User: The target is outer membrane lipoprotein Rz1: MVLAACSTPPKPDPVLVFHPNRPTPVKTYIPKWTVIKEGETTYVGMSYEDSLRYRAWLEKIGVYIDSQNRMLCSYRKDLKEPQCQKVPK

The starting nanobody, numbered sequentially along its chain, is: EVQLVESGGGLVQTGDSLRLSCAASGSLFRFSAMAWFRQAPGKQRELVARVYADGDTDYADFAKVRFTISRDTAKQTVYLQMSSLRPEDTAVYYCAVTGLFNKYWGQGTQVTVSS

Predicted starting complex, target first:
């Protein structure tokens, strides 16, 4: 009985694991609120300059959330979720 | 209502520079981040650069060295200065104004970079 050379074990296909970069953390921003009374109504506001910083901060939070959603979509490609597919107008 | 009008696209050669402009109308400009996106045929639209209301910027990795975004608040205009252009930069470039809940898009300007 002649044993042929042992066949090579099947080579497993490489598992390609893609890990997207973590999104850049959003820096802390604490608004400086000012209380203003006008008659019987109390208002809470901020300076014009601080309003620009506040709005930028909100937009950076939105970017961070978007980046996390893109990471989720990269791990969930096989589900073909509608929120992971954006068609330009 | 916000309207965005891109200009400055065209056909250029590898290594050339090109400056895109985006004129914004409406009152949202000062308080919103503005961005440039691009879309090549058959690919998804991708961020190129963003400038926030406070002047901070974000860049995609491919753009960090070769592209510069800037904003002129007085003219209500955002610019994208592109240098050392390559054929892979060929795409429709879109200006966008981001709101808290909605984005507003321009109609796009074509940039074509030949070998």
């Amino acid at each position: 009985m002649v044993l042929a050379a042992c066949s090579t074990p099947p080579k497993p296909d490489p598992v390609l694991v893609f890990h997207p970069n973590r999104p850049t953390p959003v820096k802390t921003y604490i608004p400086k609120w000012t209380v203003i009374k006008e008659g019987e109504t109390t208002y809470v506001g901020m300076s014009y300059e601080d309003s620009l910083r506040y709005r930028a901060w909100l937009e950076k939070i939105g970017v961070y959330i978007d980046s996390q959603n893109r990471m989720l979509c990269s791990y969930r490609k096989d589900l073909k979720e509608p929120q992971c597919q954006k068609v330009p107008k | 209502e916000v309207q965005l009008v891109e200009s400055g696209g065209g056909l250029v050669q590898t290594g050339d520079s090109l400056r895109l402009s985006c004129a914004a109308s409406g009152s949202l400009f000062r308080f919103s981040a503005m961005a440039w996106f691009r879309q090549a045929p058959g690919k998804q639209r991708e961020l190129v650069a963003r400038v926030y209301a406070d002047g901070d910027t974000d860049y995609a990795d491919f753009a960090k060295v070769r592209f510069t975004i800037s904003r002129d608040t007085a003219k209500q205009t955002v610019y994208l200065q592109m240098s050392s252009l390559r054929p892979e930069d060929t795409a429709v470039y879109y200006c966008a104004v981001t709101g808290l809940f909605n984005k507003y898009w321009g109609q796009g300007t074509q940039v074509t970079v030949s070998s």

Reply: All structures and binding changes here are computed predictions, not measurements.

User: Does tyrosine in place of binder Arg30, with phenylalanine in place of Asp54, strengthen binding?

Reply: No, predicted binding gets far weaker, so the starting design remains the parent. Its Arg30, in CDR1, only grazes target Tyr48 and Leu52, while Asp54, in CDR2, rests against target Arg53 and Ala56 and forms a salt bridge with Lys60. The variant has no reliable pose. Losing that short acidic side chain is a plausible cause, but the two replacements cannot be separated.

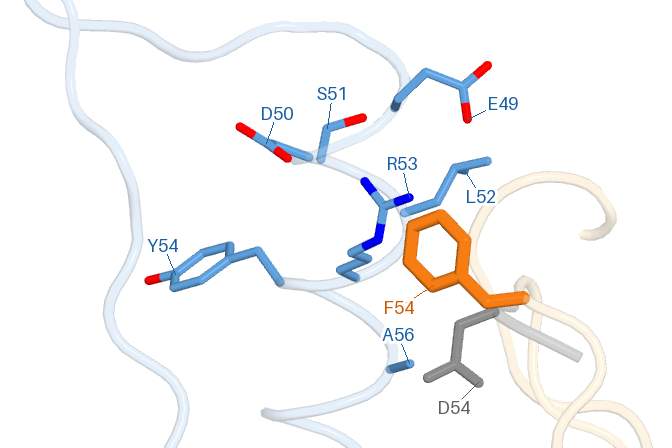
Phenylalanine in place of Asp54, overlaid on the parent's pose near target Arg53 and Ala56, with the old side chain gray, the new one orange and target residues blue. Only one of the repeated predictions is pictured each time, with dashes for its possible hydrogen bonds; the text goes by what most predictions agree on, which may be fewer bonds.

User: What's the binding verdict on leucine in place of Tyr52?

Reply: Unfavorable: weaker predicted binding. In the parent, this CDR2 tyrosine lies against Glu59, Lys60 and Val63 on the target helix. The leucine design cannot be placed with confidence, perhaps because a smaller, branched side chain cannot cover the surface that the ring spans.

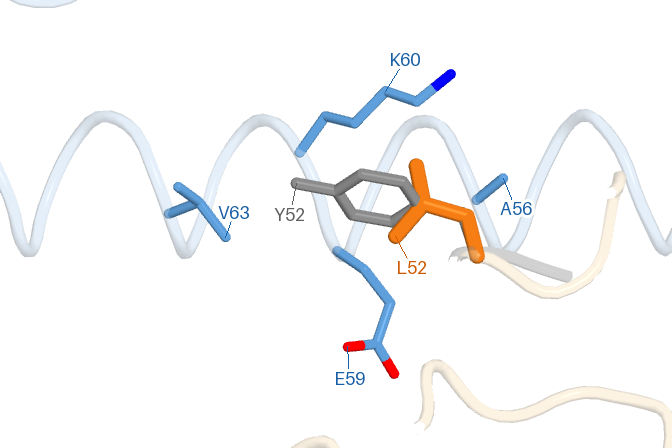
Leucine in place of Tyr52, overlaid on the parent's pose beside target Glu59, Lys60 and Val63.

User: Tell me plainly whether serine in place of Thr98 helps or harms binding.

Reply: It helps, in the prediction, and this design becomes the parent. The CDR3 threonine brushes target Glu59, and serine lightly touches both Glu59 and Lys89. Elsewhere, binder Phe37 gains contact with target Val87 and binder Arg50 hydrogen-bonds to the target's Lys89 backbone, while binder Leu100 leaves target Leu58. Removing a methyl group may let the target's C-terminal tail settle closer.

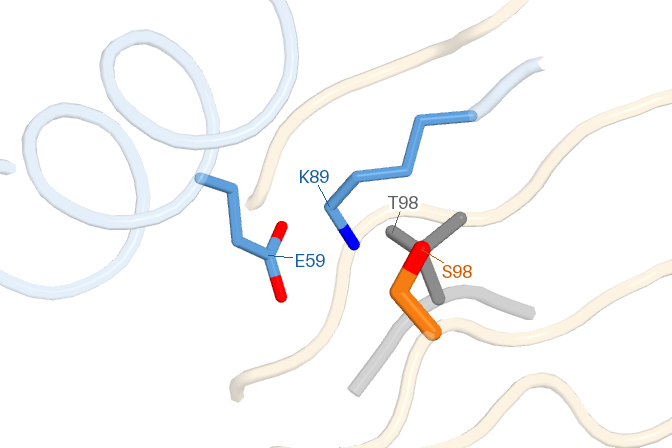
Serine in place of Thr98, with target Glu59 and Lys89.

User: Is the design with tyrosines in place of both Phe31 and Ser32 going to bind worse?

Reply: No, it is predicted to bind better, and both CDR1 replacements carry forward. Phe31 sits against target Tyr48, Leu52 and Arg55. Tyr31 keeps the last two and adds a hydrogen bond to target Ser51. Position 32 trades a hydrogen bond to target Arg55 for a light touch, and binder Leu100 now meets that arginine. A ring with a polar tip may suit this partly polar patch, though neither tyrosine can be credited alone.

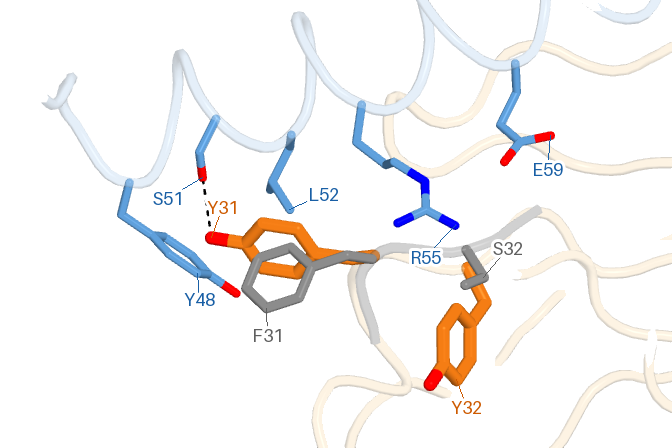
Tyrosines in place of Phe31 and Ser32, with target Tyr48, Ser51, Leu52 and Arg55.

User: What is the expected binding outcome of glycine in place of Asp56 and asparagine in place of Gly99?

Reply: Greatly diminished binding is expected, so the parent stays. Its Asp56, in CDR2, makes a second salt bridge to target Lys60, while Gly99, in CDR3, skims target Arg55 and Glu59. No dependable pose emerges for the variant. Removing the acid may be the main cost, but asparagine could contribute.

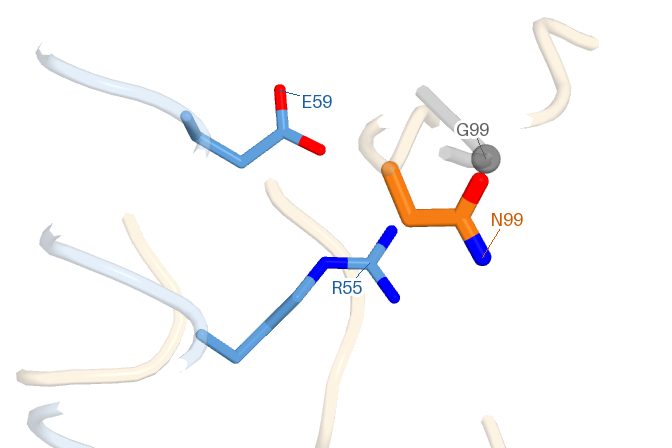
Asparagine in place of Gly99, overlaid on the parent's pose near target Arg55 and Glu59.

User: Characterize the effect of arginine in place of Ser98 on binding.

Reply: Unfavorable: modelled binding suffers, and serine stays. Where serine lightly touches target Arg55, Glu59 and Lys89, arginine reaches the target's Gly62 backbone and forms a salt bridge with Asp66. Binder Lys103 gains a hydrogen bond to the tail, but binder Phe37 and Arg50 lose their tail contacts, and Leu100 loses target Arg55. The long side chain seems to disrupt more than its new bonds repay.

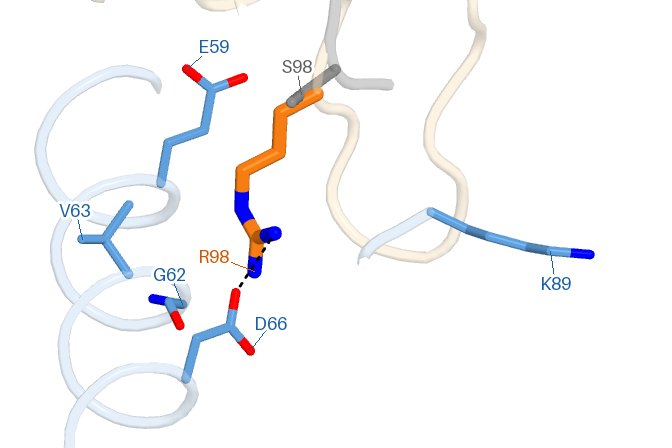
Arginine in place of Ser98, with target Gly62, Asp66 and Lys89.

User: Does phenylalanine in place of Tyr32, with alanine in place of Asp56, strengthen binding?

Reply: No, predicted binding gets far weaker, and neither is kept. The parent's Tyr32 only grazes target Arg55, whereas Asp56 pairs with target Lys60. This is the second design lacking Asp56 to have no reliable pose, which casts suspicion on the missing salt bridge.

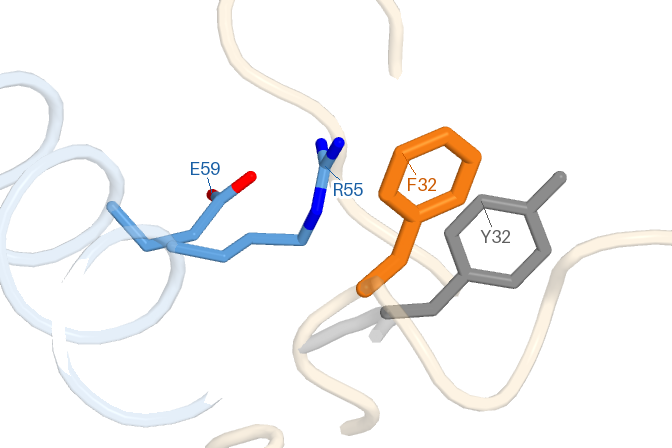
Phenylalanine in place of Tyr32, with target Arg55 and Glu59.

User: What's the binding verdict on glutamate in place of Ala33?

Reply: Unfavorable: much weaker computed binding. This CDR1 alanine sits directly against target Glu59. The variant cannot be placed confidently, but a larger, negative side chain would probably both crowd and repel that glutamate.

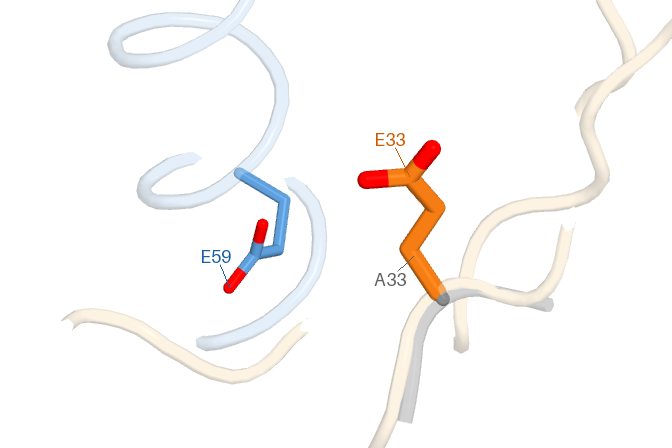
Glutamate in place of Ala33, with target Glu59.

User: Tell me plainly whether glutamate in place of Asp54 helps or harms binding.

Reply: It harms predicted binding severely. Aspartate fits against target Arg53 and Ala56 while pairing with Lys60, and the glutamate design finds no convincing pose. Since the charge is unchanged, the extra methylene group is the likely problem: this site appears to need its acid at a particular reach.

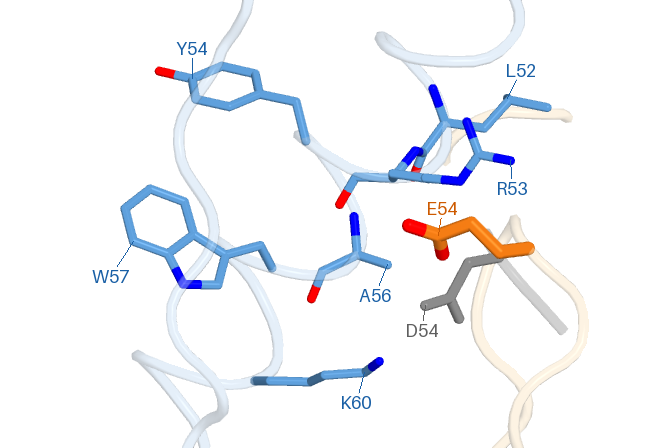
Glutamate in place of Asp54, overlaid on the parent's pose near target Arg53, Ala56 and Lys60.

User: Is the design with valine in place of Arg30 and arginine in place of Tyr52 going to bind worse?

Reply: Yes, far worse, by prediction. In the parent, Arg30 leans on target Leu52, and Tyr52 covers target Glu59, Lys60 and Val63. The variant's placement is uncertain. Losing the ring may hurt as it seems to with leucine, and arginine would bring positive charge near target Lys60, though valine's share is unknown.

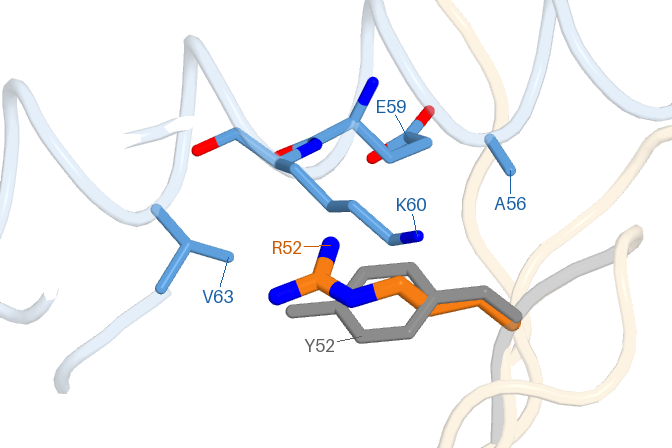
Arginine in place of Tyr52, overlaid on the parent's pose beside target Glu59, Lys60 and Val63.

User: What is the expected binding outcome of phenylalanine in place of Tyr31 and aspartate in place of Ala53?

Reply: Sharply diminished binding is expected. Position 31 loses its hydrogen bond to target Ser51, and position 53, in CDR2, leaves target Leu52 to pair with Lys60. The pose shifts: binder Asp54 loses its own bridge to that lysine, and binder Tyr52 leaves target Glu59. New contacts, including a salt bridge from binder Arg30 to target Glu49, apparently fail to compensate. The added acid may compete for the lysine, but neither replacement is isolated.

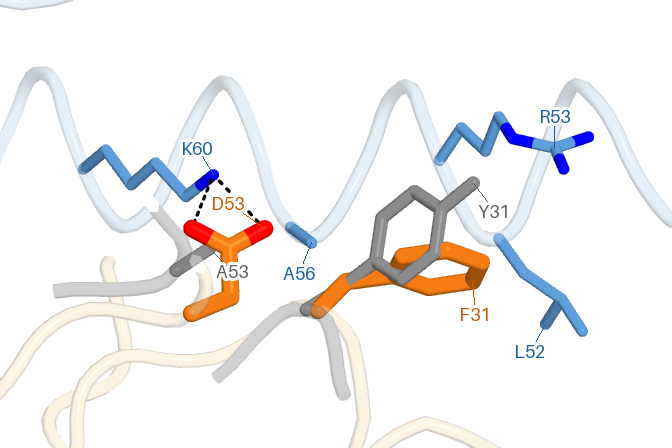
Phenylalanine in place of Tyr31 and aspartate in place of Ala53, with the parent overlaid on the new pose near target Leu52, Arg53 and Lys60.

User: Characterize the effect of serine in place of Ala53 and glutamate in place of Asp58.

Reply: Unfavorable: predicted binding suffers. Alanine rests on target Leu52, whereas serine hydrogen-bonds to the backbone of target Leu52 and Ala56. Either acid at binder position 58 just brushes target Val63. These contacts do not clearly explain the decline.

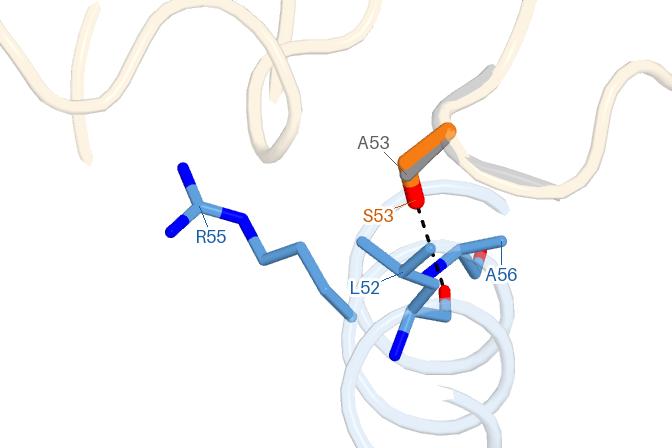
Serine in place of Ala53, with target Leu52, Arg55 and Ala56.

User: Does asparagine in place of Asp56 strengthen binding?

Reply: No, modelled binding gets far weaker. Asparagine is about the size of aspartate but cannot make its salt bridge to target Lys60, and the design has no trustworthy pose. This single replacement suggests that the negative charge itself matters, consistent with the glycine and alanine designs.

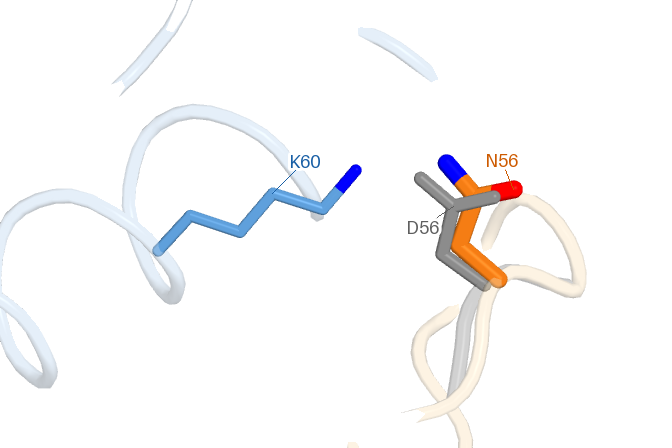
Asparagine in place of Asp56, with target Lys60.

User: What's the binding verdict on phenylalanine in place of Tyr32 alone?

Reply: Indifferent: no real change is predicted, and the parent keeps tyrosine. Both rings graze target Arg55, although binder Leu100 loses its contact there. The hydroxyl looks dispensable, which points to alanine at binder position 56 as the damaging half of the earlier pair.

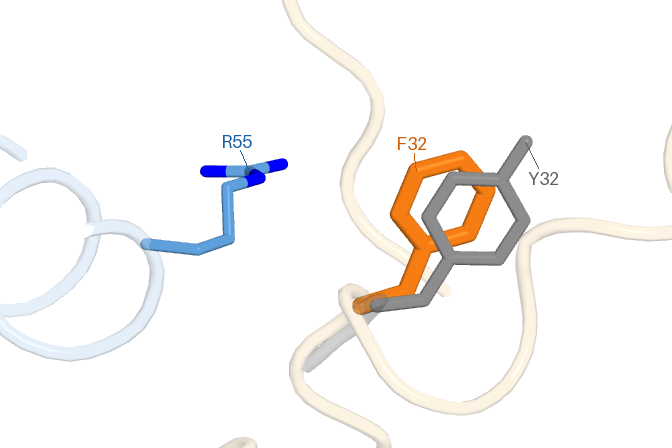
Phenylalanine in place of Tyr32, with target Arg55.

User: Tell me plainly whether proline in place of Arg30, with arginine in place of Lys103, helps or harms binding.

Reply: It helps predicted binding, and this design becomes the parent. Arg30 leans on target Leu52, whereas proline only skims Tyr48 and Leu52. In CDR3, Arg103 keeps lysine's hydrogen bond to the backbone of target Pro88. Binder Arg50 loses contact with target Val63. The contacts leave the gain unexplained. Proline might stiffen CDR1, but either replacement could be responsible.

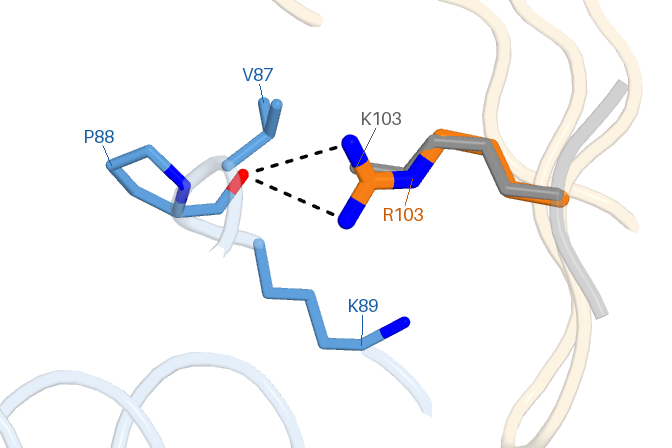
Arginine in place of Lys103, with target Val87, Pro88 and Lys89.

User: Is the design with lysine in place of Gly99 going to bind worse?

Reply: No, better, according to the prediction, so lysine joins the parent. Glycine's backbone hydrogen-bonds to target Lys89, while lysine makes no lasting target contact. In the binder's CDR1, Phe29 and Tyr32 settle against target Arg55 as Tyr31 loses its packing there, and Tyr32 also reaches target Leu58. The benefit is probably indirect, perhaps through a less flexible CDR3.

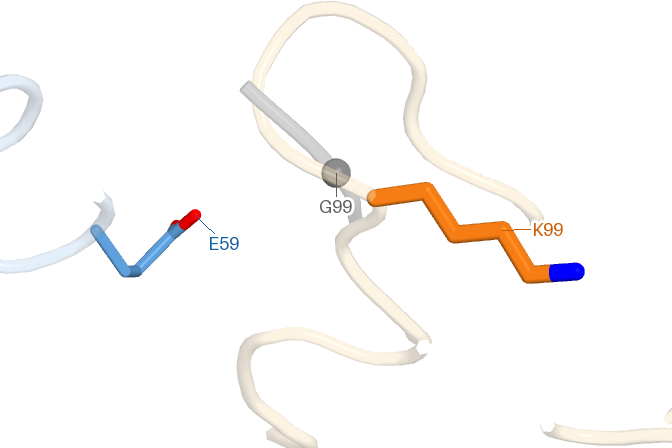
Lysine in place of Gly99, with target Glu59.

User: What is the expected binding outcome of aspartate in place of Phe29?

Reply: Essentially unchanged binding is expected, so phenylalanine stays. Its ring lies against target Tyr48 and Arg55, while aspartate only brushes Arg55. Hydrogen bonds from binder Tyr31 to target Arg55 and binder Ser98 to target Lys89 disappear, but binder Phe101 gains contact with target Ile65 and Lys89. These changes may offset each other.

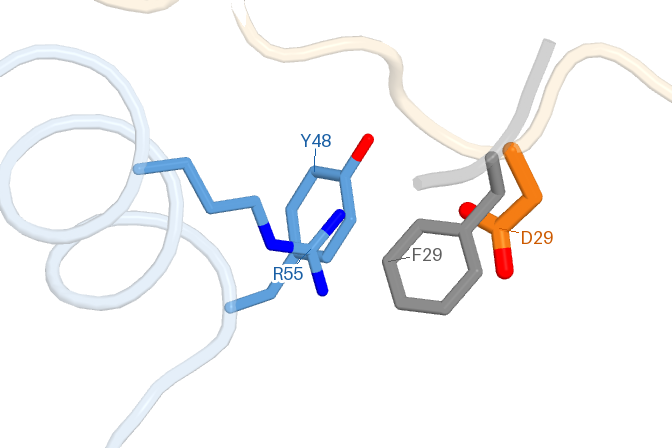
Aspartate in place of Phe29, with target Tyr48 and Arg55.

User: Which design is best overall, and what does this target want from a binder?

Reply: The best carries Pro30, Tyr31, Tyr32, Ser98, Lys99 and Arg103. It has a confidently modelled interface and is predicted to bind far better than the start: EVQLVESGGGLVQTGDSLRLSCAASGSLFPYYAMAWFRQAPGKQRELVARVYADGDTDYADFAKVRFTISRDTAKQTVYLQMSSLRPEDTAVYYCAVSKLFNRYWGQGTQVTVSS

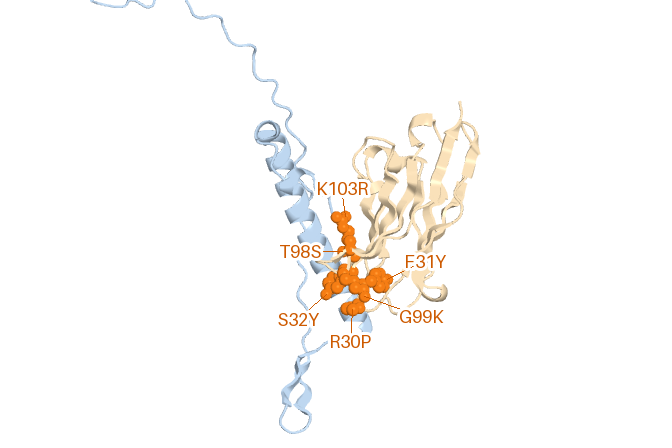
The whole final complex, with the target pale blue, the binder pale orange and side chains that differ from the start as orange spheres.

The predictions favor a CDR2 that holds target Lys60 between binder Asp54 and Asp56. Length appears critical at 54, and charge at 56. Beside them, they favor binder Tyr52 lying along the helix, with small side chains at Ala33, facing target Glu59, and probably Ala53, facing target Leu52.

CDR1 aromatics cover the helix around target Arg55, with some latitude: the ring at binder position 29 and the hydroxyl at 32 each seem optional. The target's tail, Gln85 to Lys89, meets binder framework residues Phe37, Gln44, Arg45 and Trp105, along with Arg50, Ser98, Leu100 and Arg103. Here the predictions favor packing around target Val87, hydrogen bonds to the tail's backbone, and a small serine at binder position 98. They also prefer lysine to glycine at 99, despite its lack of steady contact.

In the binder, they argue against lengthening Asp54, neutralizing Asp56, giving up the Tyr52 ring, putting a bulky residue at 98, or adding an acid at 33 and possibly at 53.